Target, bacterial 6-carboxy-5,6,7,8-tetrahydropterin synthase: MPKWIVSKSIEIDASHIVEGYNGPCARLHGHRWRIEASIIVEKLNEIGIGIDFSEIKQKLENLNLDHQHLNDIISPATAESLAKYIFDTLKQQGLNVLKVTVWETPNNKIEYSDD

Starting antibody Fv: VH: QVQLQESGAELVRPGASVKLSCKASGYTSTVYLINWVKQRPGQGLEWIGNIIMPPDYINYNQKFKDKATLTVDKSSNTAYIQLSSPTSEDSAVYYCTRKREGVMYWGQGTTLTVSA VL: DIQLTQSPALMSASPGEKVTMTCSASSSIYSVYWYQQKPRSSPKPWIYLTSNLVSGVPARFSGSGSGTSYSLTISSMEAEDAATYYCQQSSIDTTTFGGGTKLELK

Backbone model:
């Protein structure tokens, strides 16, 4: 069966304390994160759309992650945990999620999917 | 400053469903995490589960998944735990907690007594 | 699931003694959090991210560890330190507490 993958990203400004301690103190960091959900679609509607990009955007924005301190929401507060959190949340909301991609910086990304 | 207001002490008969509440106030964040924790007299702390609001992401300790149901009323910013078919083993203090920087800050606790 | 084992379950210390208690994880974890609980009171956050003292915690307390082995130390016991101490770890979808160490003044 043919499948389409529909992806939409948003950017957020969020802080976290760096985990994976190398010294006596943890350090606070702020980043402009990019988060992207990739959704599997097996059927299109009558105008040829599987899922509206604005719907994916709205579900990502409804996580309310912008301007947050991530340690208040996830633990450990890593890009890996953030990707898993978003993936699991969108799955609980009924989306057929292929993967979630999190960019901690423009050049560094983590992708999370289950088998 | 975050305040947690928990419902008052409850005395119930075995099998009568019971629902405990935890209202958060003084909150300035648009996202927050509530944990529920059980402590029997003279015993340690047991994590029951959590809710992250929004997006209402819920997790359970598998030990409690058939005993406890976590819900939220968004209009009143109140989290609930419902205990099905209570027995004397459910007699405990039930805490709700607010997570901040990975750390739990605790309410005063609600004592539930299930009569023999 | 990660299991946390605290040792000893019960200990006593006289004023001025050094106190050390441990929290062992069944597999490697990122960090631990410690809580102090006195009778008829809610637990209070005490140490976060393994080694950082919560505001208002006396400087005689310290935390250390990595991997599967973590500890809480009181450099010099005081009467007010008598309490039960719990360690905790969290992942995205699971939180685990240790069984607690009850510290008594003797």
């Amino acid at each position: 069966m043919p499948k389409w993958i529909v992806s939409k990203s948003i950017e957020i400004d969020a802080s976290h304390i760096v985990e994976g301690y190398n010294g006596p103190c943890a350090r606070l960091h702020g980043h402009r994160w990019r988060i992207e959900a990739s959704i599997i679609v097996e059927k299109l509607n009558e105008i040829g759309i599987g899922i509206d990009f604005s719907e994916i955007k709205q579900k990502l924005e409804n996580l309310n992650l912008d301007h947050q301190h991530l340690n208040d929401i996830i633990s450990p507060a890593t890009a890996e945990s953030l990707a898993k959190y978003i993936f699991d949340t969108l799955k609980q909301q009924g989306l057929n999620v292929l993967k979630v991609t999190v960019w901690e910086t423009p050049n560094n990304k983590i992708e999370y999917s289950d088998d | 400053q975050v305040q947690l207001q928990e419902s008052g002490a409850e005395l119930v008969r075995p099998g009568a469903s019971v629902k405990l509440s935890c209202k958060a106030s003084g909150y300035t964040s648009t996202v927050y995490l509530i944990n529920w924790v059980k402590q029997r007299p003279g015993q340690g702390l047991e994590w029951i589960g959590n809710i992250i609001m929004p997006p209402d992401y819920i997790n359970y300790n598998q030990k409690f998944k058939d005993k406890a149901t976590l819900t939220v009323d968004k209009s009143s910013n109140t989290a609930y735990i419902q205990l099905s078919s209570p027995t004397s083993e459910d007699s405990a203090v039930y805490y709700c907690t607010r997570k901040r920087e990975g750390v739990m800050y605790w309410g005063q606790g609600t004592t539930l007594t299930v009569s023999a | 699931d990660i299991q946390l084992t605290q040792s000893p379950a019960l200990m006593s210390a006289s004023p001025g003694e050094k106190v050390t208690m441990t929290c062992s994880a069944s597999s490697s974890i990122y960090s631990v959090y410690w809580y102090q609980q006195k009778p008829r009171s809610s637990p209070k956050p005490w140490i976060y991210l393994t080694s950082n003292l919560v505001s208002g915690v006396p400087a005689r307390f310290s935390g250390s560890g990595s991997g599967t082995s973590y500890s809480l130390t009181i450099s010099s016991m005081e009467a007010e330190d008598a309490a039960t101490y719990y360690c905790q770890q969290s992942s995205i979808d699971t939180t685990t507490f240790g069984g607690g160490t009850k510290l008594e003044l003797k």

The site combines a helical surface bearing Tyr85, Asp88, Thr89 and Gln92 with the stretch from Leu63 to Pro76 and a loop holding Ile17 and Glu19. Binder residues are prefixed H: (heavy) or L: (light) and numbered sequentially along each chain; unprefixed residues are the target's. Every structure and binding outcome here is computed, not measured. Each mutant is compared with its parent, the best design so far.

## Mutant 1

With H:Ile58Thr + L:Ile92Phe, binding will likely be severely impaired. In the parent, H:Ile58 makes a backbone hydrogen bond to Gln92, while L:Ile92 packs against Ile74, Ser81 and Tyr85 and pairs backbones with Ser75. A rigid ring may fit there poorly, but the mutant cannot be placed reliably.

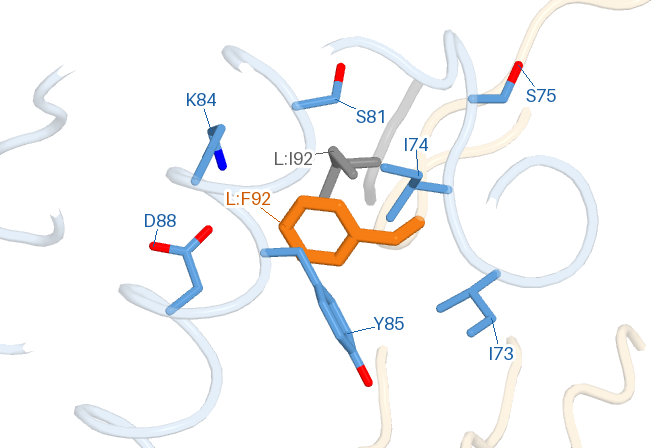
L:Ile92Phe near Ile74, Ser75, Ser81 and Tyr85, with the old side chain gray, the new one orange and target residues blue. Here and below, any dashes link polar atoms that lie close in one sampled model; the description keeps to bonds found in a majority of the models.

## Mutant 2

The H:Ile52Val + L:Leu49Trp mutant should bind far less avidly than the parent. One swap shortens a side chain resting on Ile73 and Tyr85; the other adds bulk against Ile17. No trustworthy pose emerges to separate their effects.

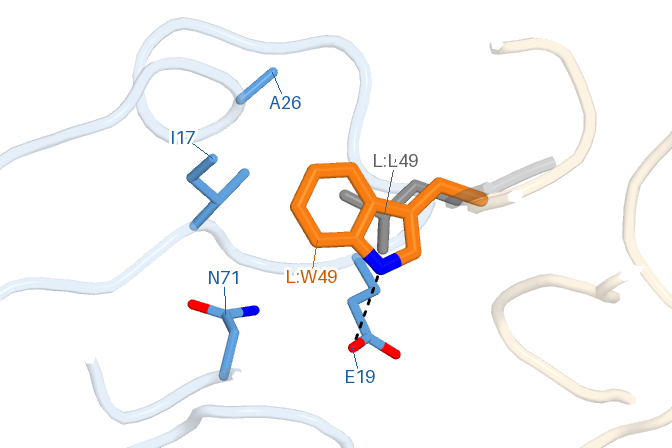
L:Leu49Trp beside Ile17 and Glu19.

## Mutant 3

H:Leu33Tyr + L:Asn52Ala produces weaker predicted binding. H:Leu33 only grazes Asp72 and Ile73, and L:Asn52 grazes Ala26. Such faint contacts don't explain the loss, and the new pose is uncertain.

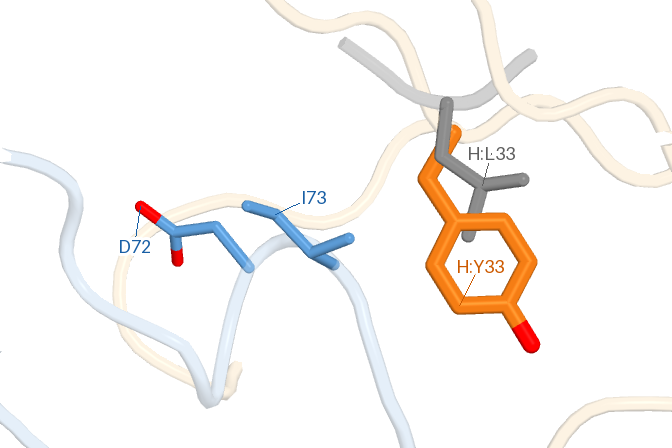
H:Leu33Tyr near Asp72 and Ile73.

## Mutant 4

Predicted binding by H:Thr30Ile + H:Ile58Leu trails the parent's. H:Thr30 hydrogen-bonds to Gln68 and, through the backbone, to Asn64. Isoleucine lacks its hydroxyl, a plausible cost, though the docking is unresolved and the swap beside Gln92 could also matter.

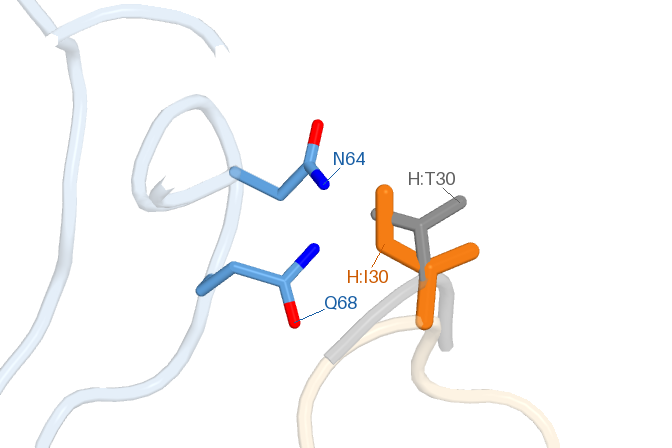
H:Thr30Ile near Asn64 and Gln68.

## Mutant 5

If the binder takes on H:Val31Gln + H:Tyr57His, engagement will likely be impaired. H:Val31 sits against Asn64 and Ile73, while H:Tyr57 lies along Tyr85, Asp88, Thr89 and Gln92, hydrogen-bonding to Asp88. Both replacements are more polar and may pack less well, although no dependable structure shows this.

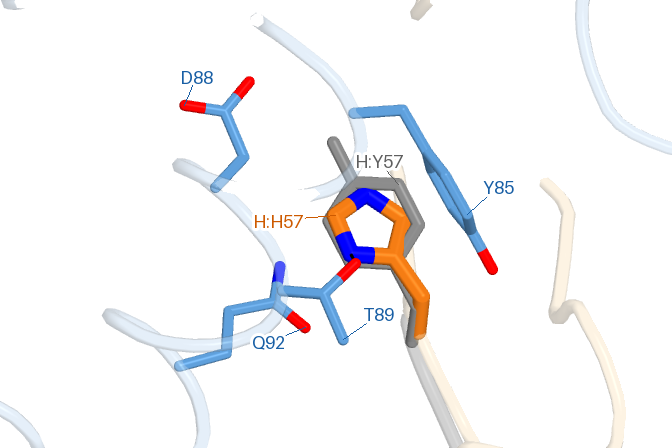
H:Tyr57His by Tyr85, Asp88, Thr89 and Gln92.

## Mutant 6

The H:Val31Leu + H:Asp56Ser mutant should bind much less avidly. Leucine reaches farther than valine and may crowd Asn64 and Ile73, whereas H:Asp56 only brushes Gln92. The model settles on no clear arrangement.

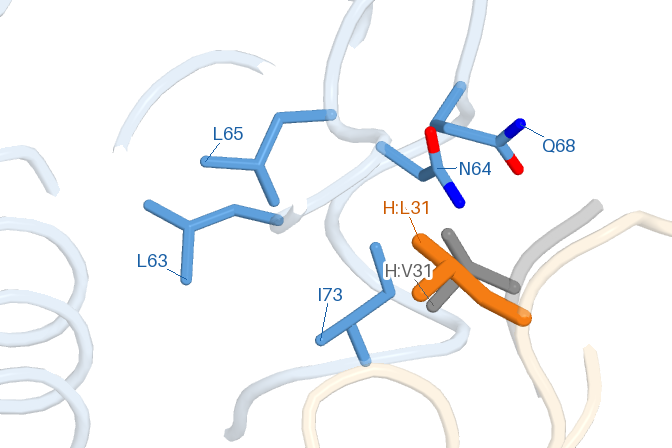
H:Val31Leu near Asn64, Gln68 and Ile73.

## Mutant 7

H:Val31Leu + H:Glu101Gln gives much weaker predicted binding. H:Glu101 holds Asp72 through a backbone hydrogen bond, which glutamine could also make. That casts suspicion on the leucine, but the pose is too doubtful to confirm it.

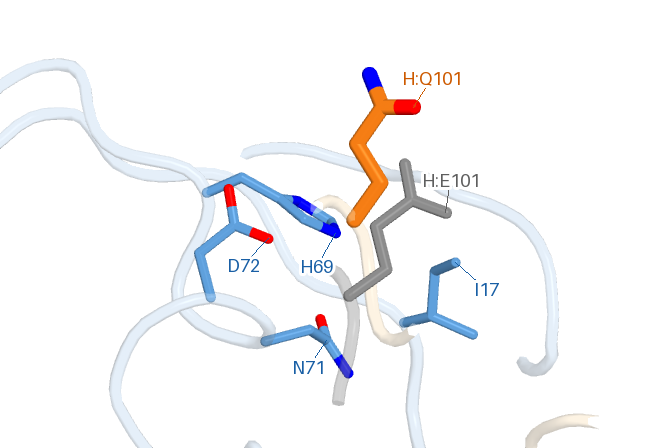
H:Glu101Gln near His69, Asn71 and Asp72.

## Mutant 8

Modelled binding by H:Pro54Thr + L:Leu49His falls far behind the parent's. H:Pro54 packs against Asn64 and probably stiffens its loop, and histidine is a less greasy partner for Ile17. Either could hurt; the new contacts cannot be established.

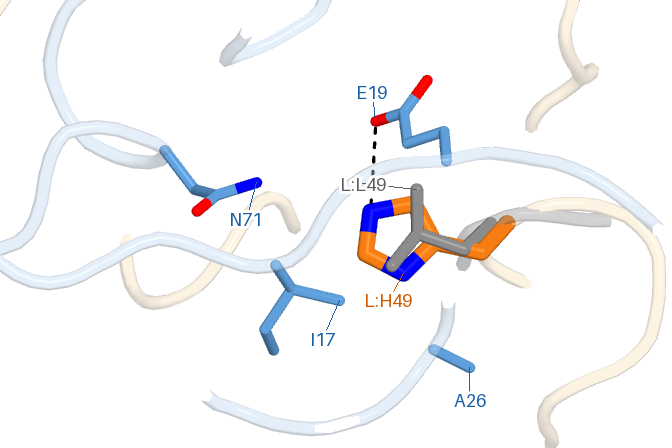
L:Leu49His beside Ile17 and Glu19.

## Mutant 9

With H:Val31Leu + L:Asn52Leu, engagement will likely be badly impaired, again without a credible pose. L:Asn52 hardly reaches Ala26. H:Val31Leu has now lost heavily with three different partners, which suggests limited room by Asn64 and Ile73, though it is never tested alone.

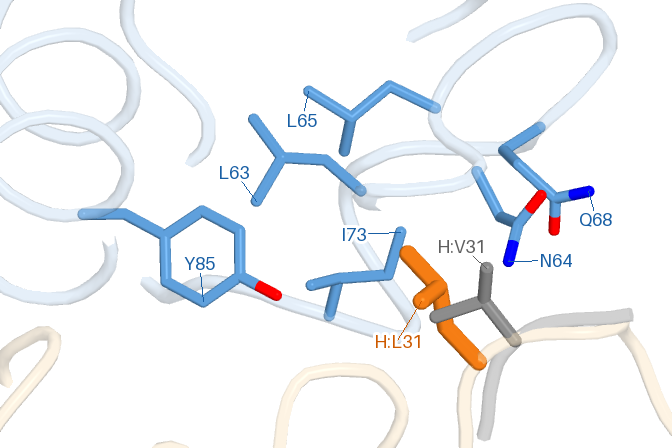
H:Val31Leu among Leu63, Asn64, Gln68 and Ile73.

## Mutant 10

The H:Leu33Arg + H:Pro55Ala mutant should bind more avidly and becomes the parent. Arginine extends the leucine's light contact with Asp72 and Ile73 to Ile74 and Ser75. Alanine trades proline's packing on Leu63 and Thr89 for glancing contacts reaching Gln93.

Elsewhere, backbone hydrogen bonds form from H:Asp56 to Gln92 and L:Ser90 to Ser75. H:Thr30 loses its bond to Asn64, H:Tyr57 its packing on Gln92, and L:Ile92 its packing on Ser81. A flexible cation near Asp72 and a looser loop may help the Fv reseat, but neither swap earns sole credit.

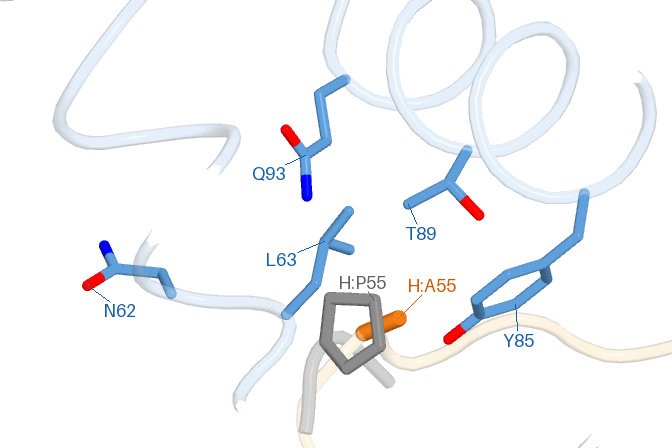
H:Pro55Ala near Leu63, Thr89 and Gln93.

## Mutant 11

H:Glu101Lys + L:Ile92Phe yields far weaker predicted binding. Lysine might seem suited to acidic Asp72, but the existing bond there is a backbone one. Phenylalanine again replaces an isoleucine, now nestled against Ile74, Lys84 and Tyr85. With no convincing pose, the cause stays open.

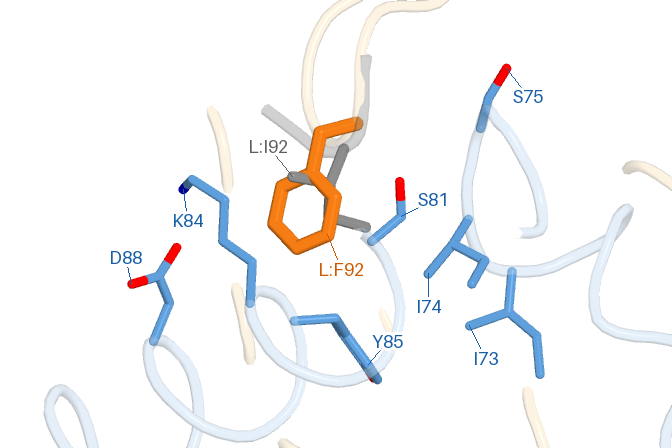
L:Ile92Phe near Ile74, Lys84 and Tyr85.

## Mutant 12

Predicted binding by H:Glu101Tyr + H:Gly102Glu surpasses the parent's, so both swaps carry forward. Tyrosine keeps the backbone bond to Asp72 and adds packing on His69. Glutamate gives up glycine's backbone bond to Asp72, but packs against Ile17, His69 and Asn71 and hydrogen-bonds to the latter two.

H:Arg100 also gains a salt bridge to Asp72, while H:Lys99 stops packing there. The new contacts apparently outweigh placing H:Glu102 near the like-charged Asp72.

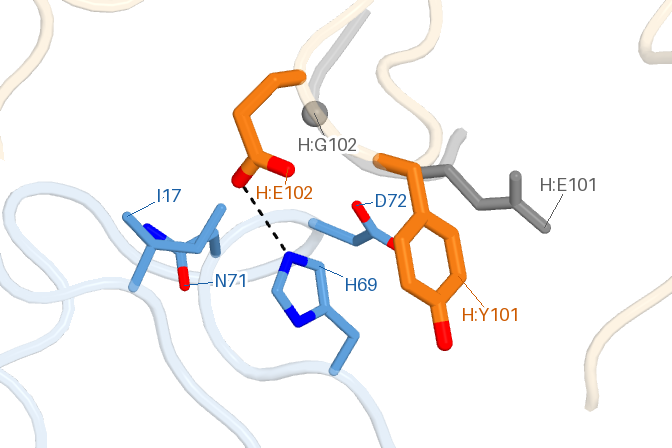
H:Glu101Tyr and H:Gly102Glu around Ile17, His69, Asn71 and Asp72.

## Mutant 13

If the binder takes on H:Ile52Val + L:Ser91Tyr, engagement will likely be enhanced, and this becomes the parent. Valine surrenders the packing on Ile73 and Tyr85, merely skimming the latter. Where serine just brushed Ser75, tyrosine packs against Pro76, a good partner for an aromatic ring.

H:Thr30 recovers its contacts with Asn64 and Gln68. Lost are the H:Tyr57 hydrogen bond to Asp88, L:Leu49 packing on Ile17, and a salt bridge from L:Asp93 to Lys84. H:Ile52Val also appeared in mutant 2, so its effect probably depends on its partner or background.

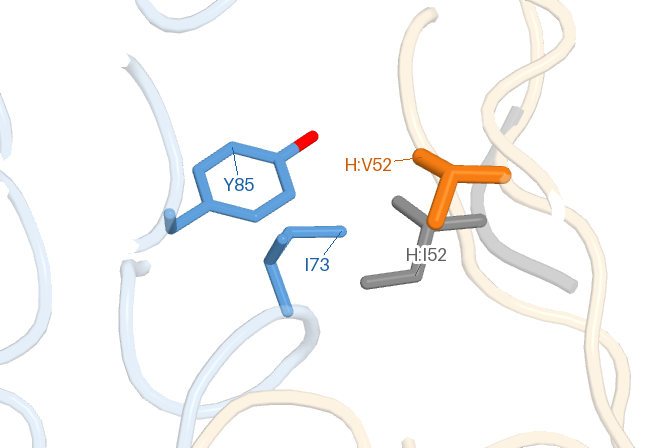
H:Ile52Val near Ile73 and Tyr85.

## Mutant 14

The L:Leu49Trp + L:Ser90Asp mutant should bind less avidly than the parent. Tryptophan keeps leucine's packing on Glu19, hydrogen-bonds to it and reaches Ile17, while aspartate retains the backbone bond to Ser75. These contacts don't explain the decline, though burying a new charge could be costly.

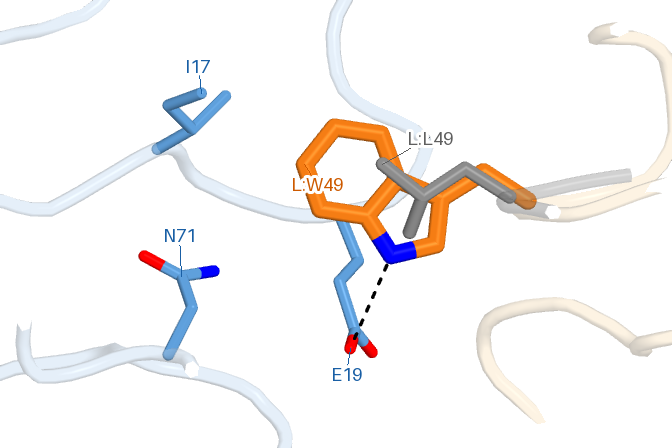
L:Leu49Trp beside Ile17, Glu19 and Asn71.

## Mutant 15

H:Ile58Thr + L:Ile92Phe, repeated on this parent, produces weaker predicted binding. Threonine adds a hydrogen bond to Gln92 alongside the backbone one. Phenylalanine keeps the contacts with Ser75, Ser81 and Lys84 but loses Tyr85, and neighbouring L:Tyr91 comes off Pro76. The ring may be disturbing this loop, consistent with every mutant carrying it.

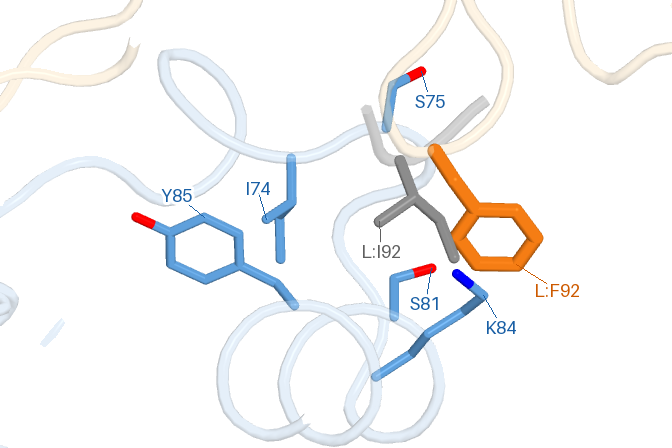
L:Ile92Phe near Ser75, Ser81, Lys84 and Tyr85.

## What the target wants

The best design is mutant 13, carrying H:Leu33Arg + H:Ile52Val + H:Pro55Ala + H:Glu101Tyr + H:Gly102Glu + L:Ser91Tyr. It is predicted to bind far better than the start, with a confidently modelled interface.

Final sequence: VH: QVQLQESGAELVRPGASVKLSCKASGYTSTVYRINWVKQRPGQGLEWIGNIVMPADYINYNQKFKDKATLTVDKSSNTAYIQLSSPTSEDSAVYYCTRKRYEVMYWGQGTTLTVSA VL: DIQLTQSPALMSASPGEKVTMTCSASSSIYSVYWYQQKPRSSPKPWIYLTSNLVSGVPARFSGSGSGTSYSLTISSMEAEDAATYYCQQSYIDTTTFGGGTKLELK

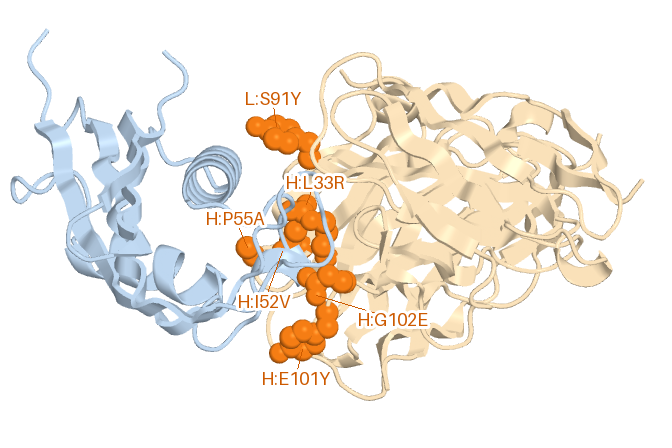
The final complex, with the target pale blue, the binder pale orange and side chains that differ from the start as orange spheres.

The predictions favor a heavy CDR3 that grips His69, Asn71 and Asp72: an aromatic at H:101, a hydrogen-bonding glutamate at H:102, H:Arg100 for the salt bridge and H:Lys99 for the Asn71 backbone. Nearby, H:Arg33 bonds to the Ile73 backbone.

Around Asn64 and Gln68, they favor a hydroxyl at H:30 and compact side chains at H:31 and H:54. Along the helix, they favor an aromatic at H:57 over Tyr85 and Thr89, a small residue at H:55, and backbone bonds to Gln92 and Gln93. The light chain does best with a ring at L:91 against Pro76, isoleucine at L:92 against Tyr85, and backbone bonds to Ser75.

They disfavor longer side chains at H:31, phenylalanine at L:92, aromatics at L:49 and replacing H:Ile58. Since all swaps come in pairs, these preferences are inferences rather than isolated effects.